Designing a nanobody against 5-carboxymethyl-2-hydroxymuconate isomerase

The target is 5-carboxymethyl-2-hydroxymuconate isomerase from Pseudomonadota: MPHLIIEYSGNLTDFDTSGALKALNQAVAASGQVADTLDIKARAVRQDTYFVGEPGEDQTRHGFVHVTLLLLAGRTPQAKLAISQSLMEVLQTLHYPPSLRVQFSVELRDMERETYGKAFRPASA

The starting nanobody, numbered sequentially along its chain: QVQLVESGGGLVQAGGSLRLSCAASGYLGDIRTYGWFRQAPGKEREGVAAMLTFIDFPLYADSVKGRFTISRDKGKNTVYLQMDSLKPEDTATYYCAAKKRGGRGGEYDHWGQGTQVTVSS

In silico complex, binder last:
């Protein structure tokens, strides 16, 4: 049950969140590690309050994008690393303001299978 | 050794269409992304479209979404940029670029010489 979360610094004013979400979901789907790709749910959250580095660091020169992918436990470290690398490649191909040094990070976290709840409501015709 | 050769540029009236081609040759197995970039006089080079080959997924700059389409022909090792509804502000030199696995973030490793696109009003 993949949950993908993009958190990005608010100074990425033209960040293509729609394109990022689609490309990142495609990378998760293409990994072969998700049986039903409709289970991949992604969202992007702009960080309006943030700080990079130590006090005194010029905040006008820095931005960041952090991606968290939550997966049910049970995949090998090699499979998770491959997913992480694909997500990182997506982030590095997107467009960012040229005046910023942008830091990228990707984190995979295992979710507990025994406590994960799932249900659905069928759509009304 | 990767070589990229662009073609298909030219002069076109506003509202018209052009199709750019980028023929790739050499050792292509490590290529993870193809990109189209453009640079107008007095402006910074900007990304226009990218093809993420490892997941077969296109990306576009906001200024060209809905008007430009990137595609590729794996058999011919060629990447295309279909440019429809062209505007005078699309006037630029267009470059094809490629990024291989394990490169530094954000940097494309191989560049073509560019092809000129001029859109008249």
């Amino acid at each position: 049950m993949p949950h993908l979360i993009i958190e990005y610094s608010g100074n990425l004013t033209d960040f293509d969140t729609s394109g990022a979400l689609k490309a990142l979901n495609q990378a998760v789907a293409a990994s072969g590690q998700v049986a039903d790709t409709l289970d991949i749910k992604a969202r992007a959250v702009r960080q309006d309050t943030y700080f990079v580095g130590e006090p005194g660091e010029d905040q006008t020169r820095h931005g960041f994008v952090h991606v968290t992918l939550l997966l049910l436990a049970g995949r090998t470290p090699q499979a998770k690393l491959a997913i992480s690398q694909s997500l990182m490649e997506v982030l590095q191909t997107l467009h960012y303001p040229p005046s910023l040094r942008v830091q990228f990070s990707v984190e995979l976290r295992d979710m507990e299978r025994e406590t994960y709840g799932k249900a659905f409501r069928p759509a009304s015709a | 050794q990767v070589q990229l050769v662009e073609s298909g540029g030219g002069l076109v009236q506003a509202g018209g269409s052009l199709r750019l081609s980028c023929a790739a040759s050499g050792y292509l197995g490590d290529i993870r992304t193809y990109g189209w970039f453009r640079q107008a006089p007095g402006k910074e080079r900007e990304g226009v479209a990218a093809m993420l080959t490892f997941i077969d997924f296109p990306l576009y700059a906001d200024s060209v979404k809905g008007r430009f389409t990137i595609s590729r022909d794996k058999g011919k090792n060629t990447v295309y940029l279909q440019m429809d509804s062209l505007k005078p502000e699309d006037t630029a030199t267009y470059y094809c670029a490629a990024k291989k696995r394990g490169g530094r973030g954000g940097e494309y490793d191989h560049w073509g010489q560019g092809t000129q696109v001029t859109v008249s009003s």

All structures and binding outcomes here are computer predictions, not measurements.

Variant 1. The nanobody's CDR3 takes arginine in place of Lys99 and asparagine in place of Gly105, where both old residues only graze the target's Gln92. Predicted binding is stronger, and this becomes the working design. Arg99 hydrogen-bonds to target Thr93, Asn105 still just brushes Gln92, and contacts shift elsewhere. Arginine's longer reach may help, but this variant cannot separate the edits.

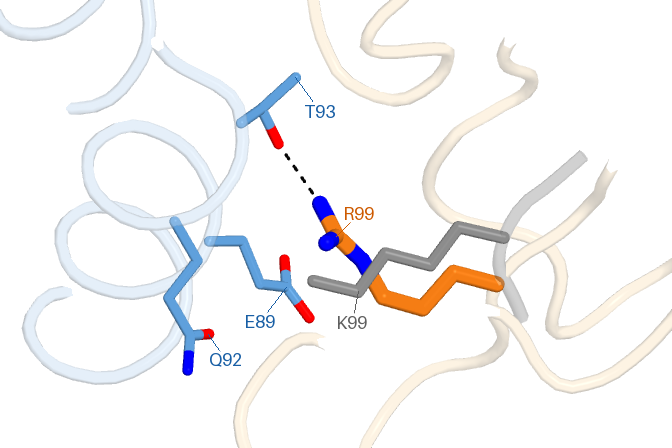
Arginine in place of Lys99, with the old side chain gray, the new one orange and target Glu89, Gln92 and Thr93 blue. Throughout, dashed lines are the polar contacts of just the one model drawn; some don't hold up in repeat predictions, and the text doesn't count them.

Variant 2. CDR2 takes histidine in place of Phe54, which rests on target Ser86 and Glu89, and glutamate in place of Phe57, which lies against target Lys22 and Ala23. The modelled interaction gets much weaker, and no reliable binding arrangement emerges. Polar replacements probably cover these helical surfaces poorly, though either edit could be responsible.

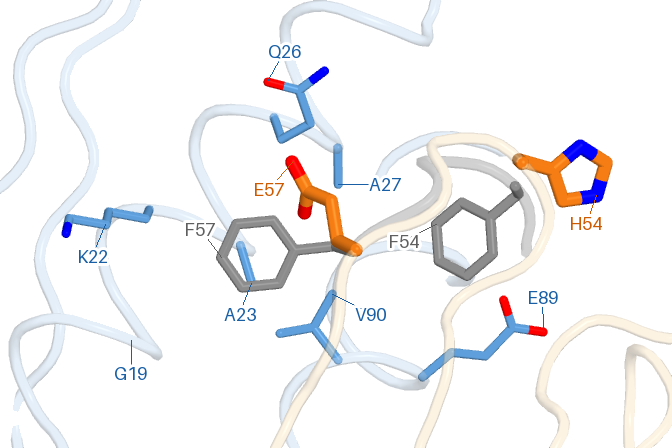
Histidine in place of Phe54 and glutamate in place of Phe57, overlaid on the earlier pose near target Lys22, Ala23, Glu89 and Val90.

Variant 3. The edit is valine in place of Leu59, a CDR2 residue touching the target's Thr93 and Leu94. Predicted binding is much stronger, and the working design adopts it. Valine has the same partners, so the contacts do not explain the gain. Perhaps a shorter nonpolar side chain fits more comfortably at the end of this target helix.

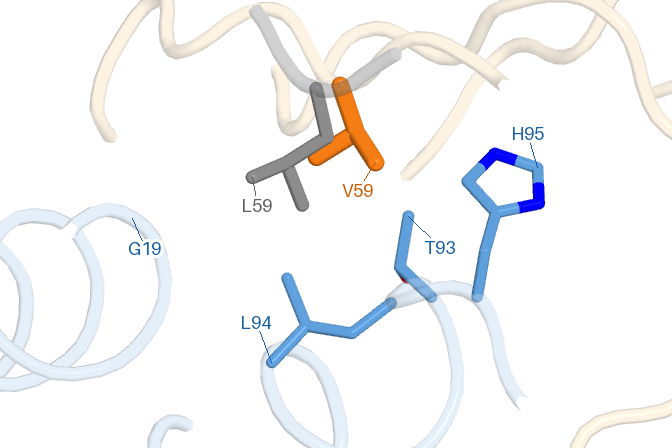
Valine in place of Leu59, near target Thr93, Leu94 and His95.

Variant 4. CDR2 has methionine in place of Leu52, which sits against target Val90 and Thr93. The modelled interaction is essentially unchanged, and leucine stays. Methionine meets the same residues, suggesting that a flexible nonpolar chain of similar size can do the same job.

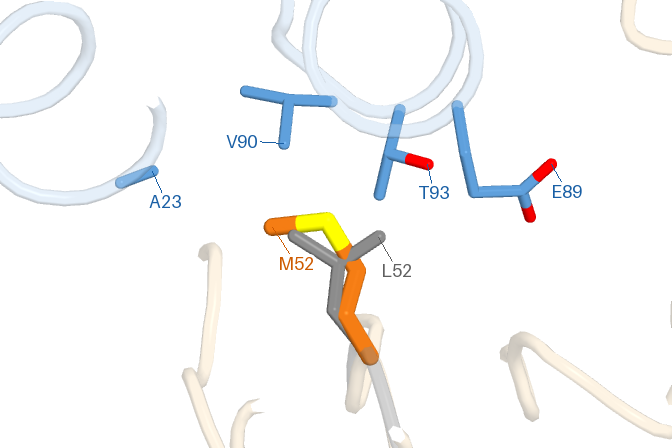
Methionine in place of Leu52, near target Val90 and Thr93.

Variant 5. CDR3 gets glycine in place of Arg99, the hydrogen-bond partner of target Thr93, and proline in place of Tyr108, which skims that threonine. Predicted binding is far weaker. Neither new residue keeps a lasting hold on the target, although nanobody Val59 gains contact with target His95. The lost bond may matter, and either edit could also reshape the loop.

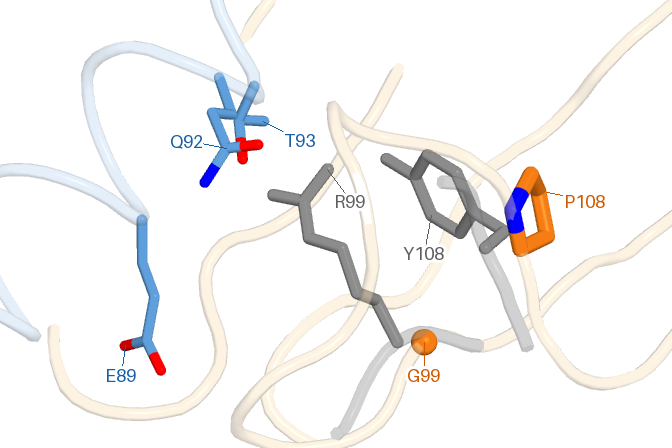
Glycine in place of Arg99 and proline in place of Tyr108, with target Glu89, Gln92 and Thr93.

Variant 6. This variant has phenylalanine in place of Leu52, the nanobody's contact with target Val90 and Thr93. The modelled interaction gets much weaker. The ring reaches both residues, but Thr93 loses the nanobody's Val59 and meets its Thr33 instead. Since methionine is tolerated, the likely problem is a rigid, bulky ring disturbing its neighbors.

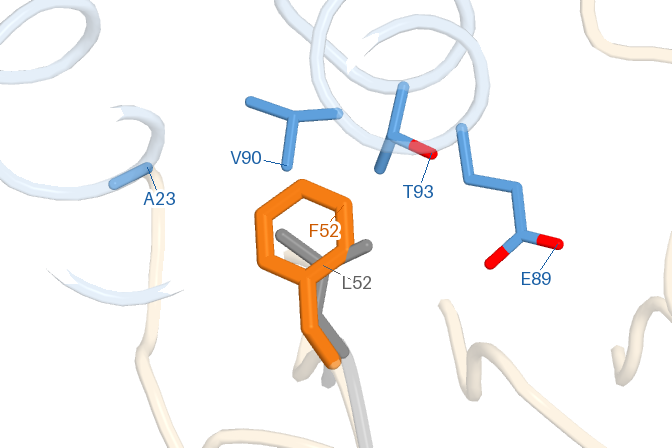
Phenylalanine in place of Leu52, near target Val90 and Thr93.

Variant 7. Here CDR3 carries valine in place of Arg99, which hydrogen-bonds to target Thr93. Predicted binding is weaker. Valine makes no persistent contact with the target, and its short side chain cannot donate a hydrogen bond, which probably accounts for the decline.

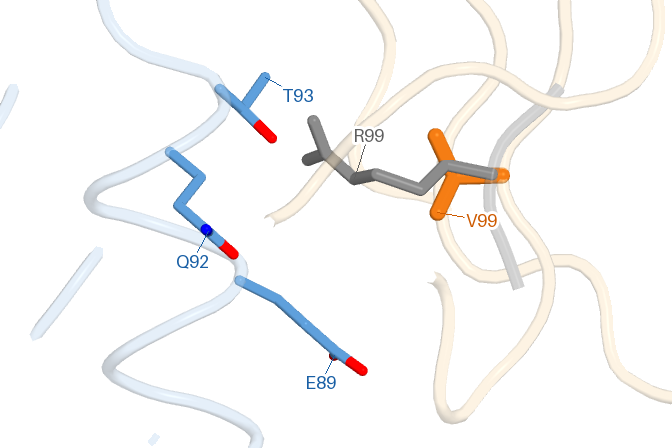
Valine in place of Arg99, with target Glu89, Gln92 and Thr93.

Variant 8. CDR2 takes threonine in place of Phe54, whose ring now touches target Ala27, Ser86 and Glu89. The modelled interaction gets far weaker, and the nanobody cannot be placed with confidence. The ring spans two target helices, a surface that small, polar threonine is unlikely to cover.

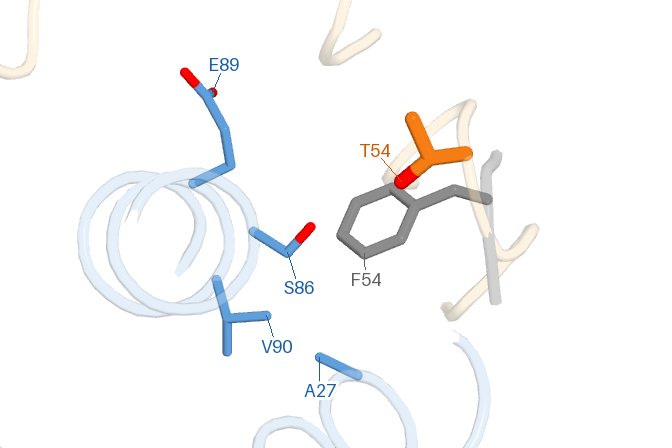
Threonine in place of Phe54, with target Ala27, Ser86, Glu89 and Val90.

Variant 9. The edit is methionine in place of Arg101, a CDR3 residue in glancing contact with target Gln85 and Glu89. Predicted binding holds about level, and arginine is retained. Methionine brushes the same residues, while the nanobody's Gly106 backbone gains a hydrogen bond to target Gln92. The positive charge seems dispensable in this design.

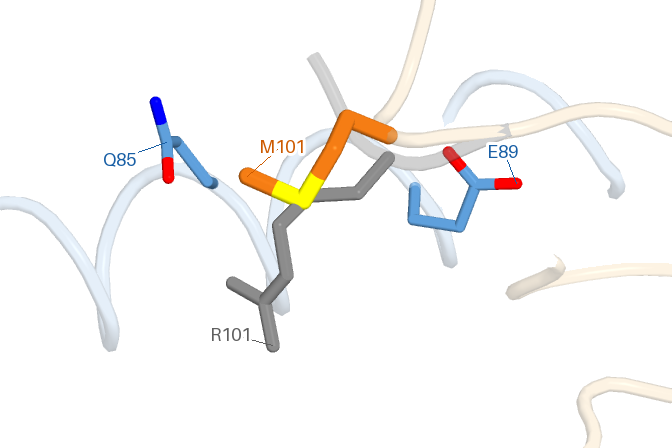
Methionine in place of Arg101, near target Gln85 and Glu89.

Variant 10. CDR2 has isoleucine in place of Phe57, which lies along target Gly19, Lys22, Ala23 and Gln26. The modelled interaction gets weaker. Isoleucine keeps Ala23 and Gln26 but misses Gly19 and Lys22. A branched chain probably covers this helix face less well than a flat ring.

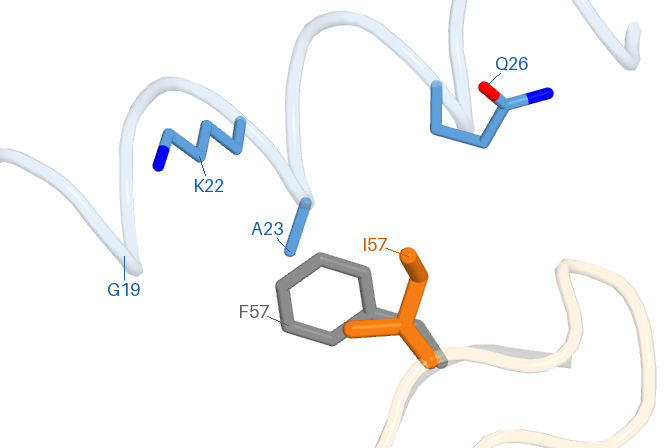
Isoleucine in place of Phe57, with target Gly19, Lys22, Ala23 and Gln26.

Variant 11. Next comes tyrosine in place of Phe57, on the same target stretch from Gly19 to Gln26. Predicted binding is about the same, so phenylalanine stays. Tyrosine keeps Lys22, Ala23 and Gln26 and hydrogen-bonds to the Gly19 backbone. The ring appears to be what counts, and the new bond may only repay the cost of taking the hydroxyl out of water.

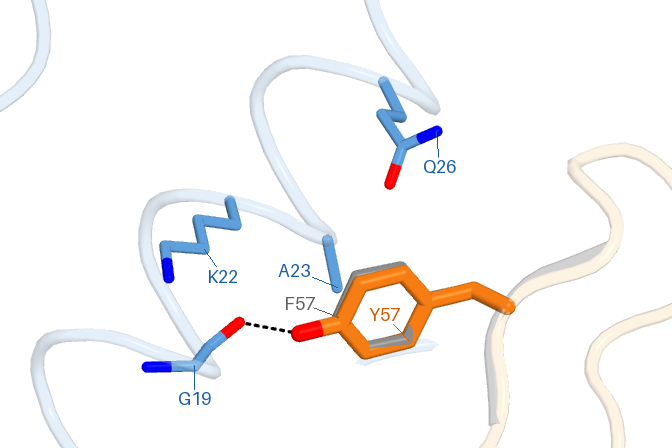
Tyrosine in place of Phe57, with target Gly19, Lys22, Ala23 and Gln26.

Variant 12. The nanobody takes asparagine in place of both Arg32 in CDR1 and Arg99 in CDR3. Arg32 hydrogen-bonds to target Ser86 and lies against target Glu89 in a salt bridge, while Arg99 bonds to target Thr93. Predicted binding is much weaker, with no dependable model of the complex. Short, neutral asparagine probably cannot replace these interactions, but each edit's share is unknown.

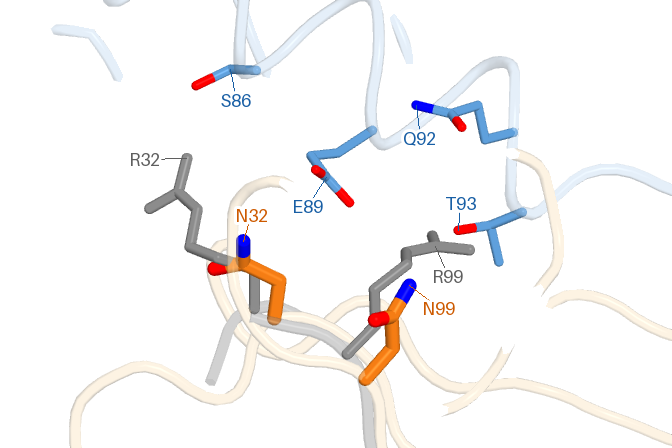
Asparagine in place of Arg32 and Arg99, with target Ser86, Glu89, Gln92 and Thr93.

Variant 13. The edits are tyrosine in place of Phe54, which touches target Ala27, Ser86 and Glu89, and lysine in place of Arg99, the partner of target Thr93. The modelled interaction gets weaker. Tyr54 rests on Ser86 and hydrogen-bonds to its backbone but loses Ala27 and Glu89, while Lys99 merely grazes target Gln92 and Thr93. Either loss could contribute.

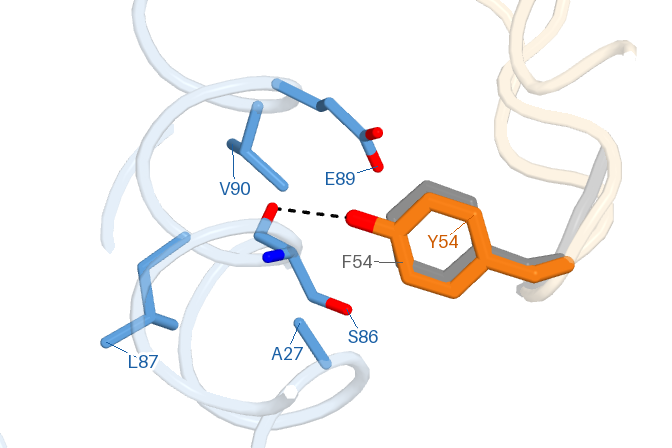
Tyrosine in place of Phe54, with target Ala27, Ser86, Glu89 and Val90.

Variant 14. CDR2 carries glutamate in place of Val59, which nestles against target Thr93 and Leu94. Predicted binding is far weaker. Glutamate keeps both and adds target His95, but nanobody Phe57 loses target Lys22 and Gln26, and framework Lys65 loses its salt bridge to target Asp16. A longer, charged side chain at this largely nonpolar spot may unsettle the wider interface.

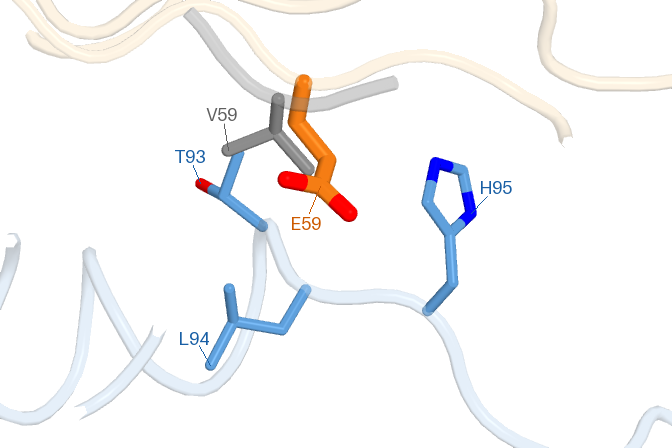
Glutamate in place of Val59, near target Thr93, Leu94 and His95.

Variant 15. This one has methionine in place of Phe57, the CDR2 ring over target Gly19, Lys22, Ala23 and Gln26. The modelled interaction gets weaker. Methionine keeps all but Gly19. Together with the isoleucine and tyrosine results, this suggests that a broad aromatic face matters more than nonpolar character alone.

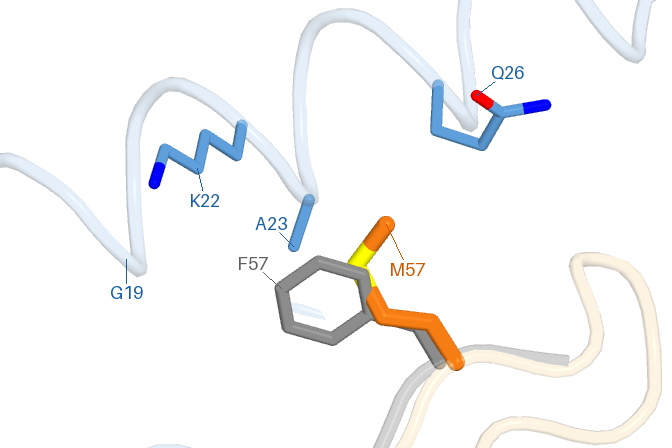
Methionine in place of Phe57, with target Gly19, Lys22, Ala23 and Gln26.

Variant 16. CDR3 gets glutamine in place of Asp109, which has no consistent contact with the target. Predicted binding is stronger, and the edit joins the working design. Gln109 also stays clear of the target, but the backbones of nanobody Gly103 and Arg104 now hydrogen-bond to target Gln92. The effect is probably indirect, perhaps through a change in how the loop sits.

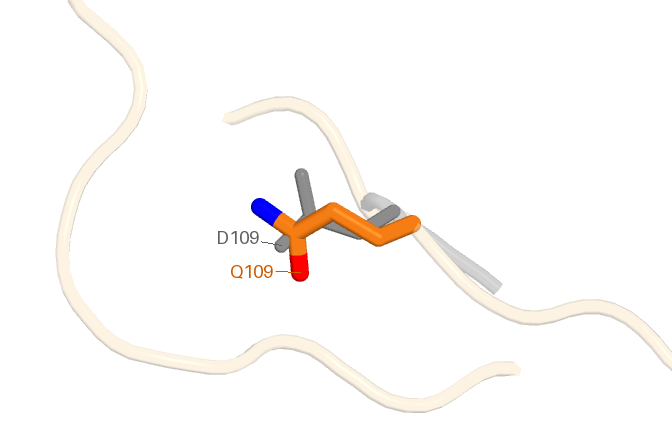
Glutamine in place of Asp109, with no target residue close enough to draw.

Variant 17. The edit is leucine in place of Gly102, a CDR3 residue that just reaches target Glu89. The modelled interaction changes little, and glycine is kept. Leucine settles against target Met88, Glu89 and Gln92, while a backbone hydrogen bond to Gln92 passes from nanobody Arg104 to Gly106. The added contact may be offset by the loop's adjustment.

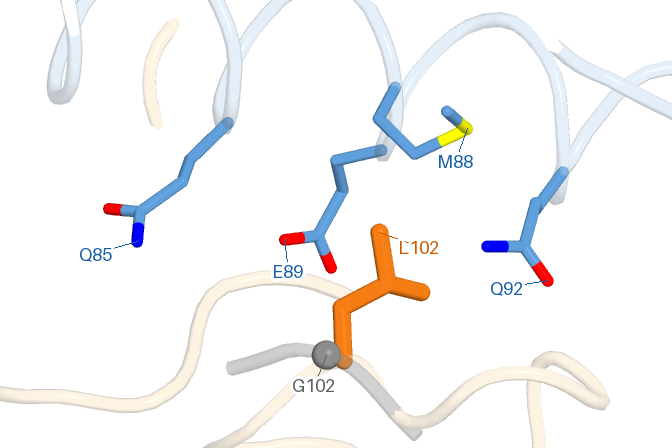
Leucine in place of Gly102, with target Gln85, Met88, Glu89 and Gln92.

Variant 18. CDR3 takes lysine in place of Arg99, which hydrogen-bonds to target Thr93. Predicted binding is weaker. Lysine only brushes Gln92 and Thr93, and nanobody Gly103 loses its bond to Gln92, although Phe57 regains target Gly19. Charge alone seems insufficient without arginine's reach and bonding geometry. This edit could also explain the decline in variant 13, leaving tyrosine's effect there unresolved.

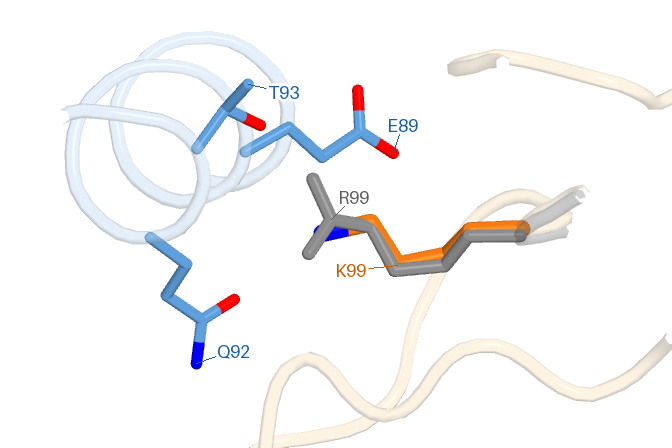
Lysine in place of Arg99, with target Glu89, Gln92 and Thr93.

The best design overall is variant 16, which carries Val59, Arg99, Asn105 and Gln109. Its interface is modelled with confidence, and its predicted binding is much stronger than the starting nanobody's.

Its sequence is: QVQLVESGGGLVQAGGSLRLSCAASGYLGDIRTYGWFRQAPGKEREGVAAMLTFIDFPVYADSVKGRFTISRDKGKNTVYLQMDSLKPEDTATYYCAARKRGGRNGEYQHWGQGTQVTVSS

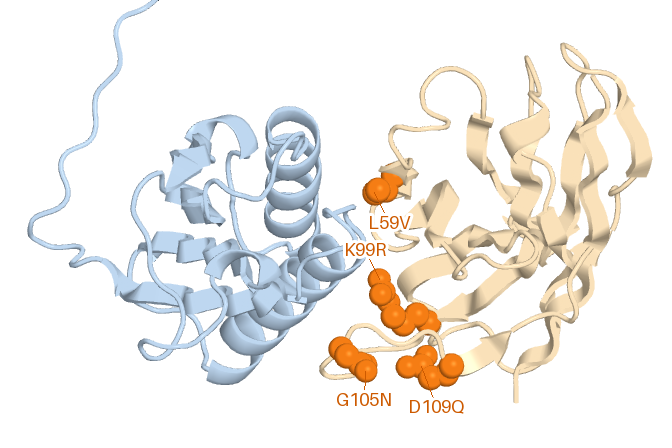
The final complex, with the target pale blue, the nanobody pale orange and side chains that differ from the start as orange spheres.

Against this target, the predictions favor a nonpolar CDR2 surface with carefully matched shapes. Nanobody position 54 does well with phenylalanine between target Ala27 and Ser86, and position 57 with phenylalanine or tyrosine along target Lys22, Ala23 and Gln26. Position 52 suits leucine or methionine against target Val90 and Thr93, and position 59 suits compact valine beside target Thr93 and Leu94.

Around that surface, they favor arginine at nanobody position 99 for bonding to target Thr93, and glutamine over aspartate at 109, which accompanies CDR3 backbone bonds to target Gln92. The salt bridges from nanobody Arg32 to target Glu89 and from Lys65 to target Asp16 seem worth keeping, though neither is tested alone. Nanobody positions 101 and 102 look more forgiving, even though Arg101 pairs with target Glu89 in the final model.

The predictions argue against a bulky ring at nanobody position 52, a small polar residue at 54, an aliphatic chain at 57, glutamate at 59, and lysine or valine at 99.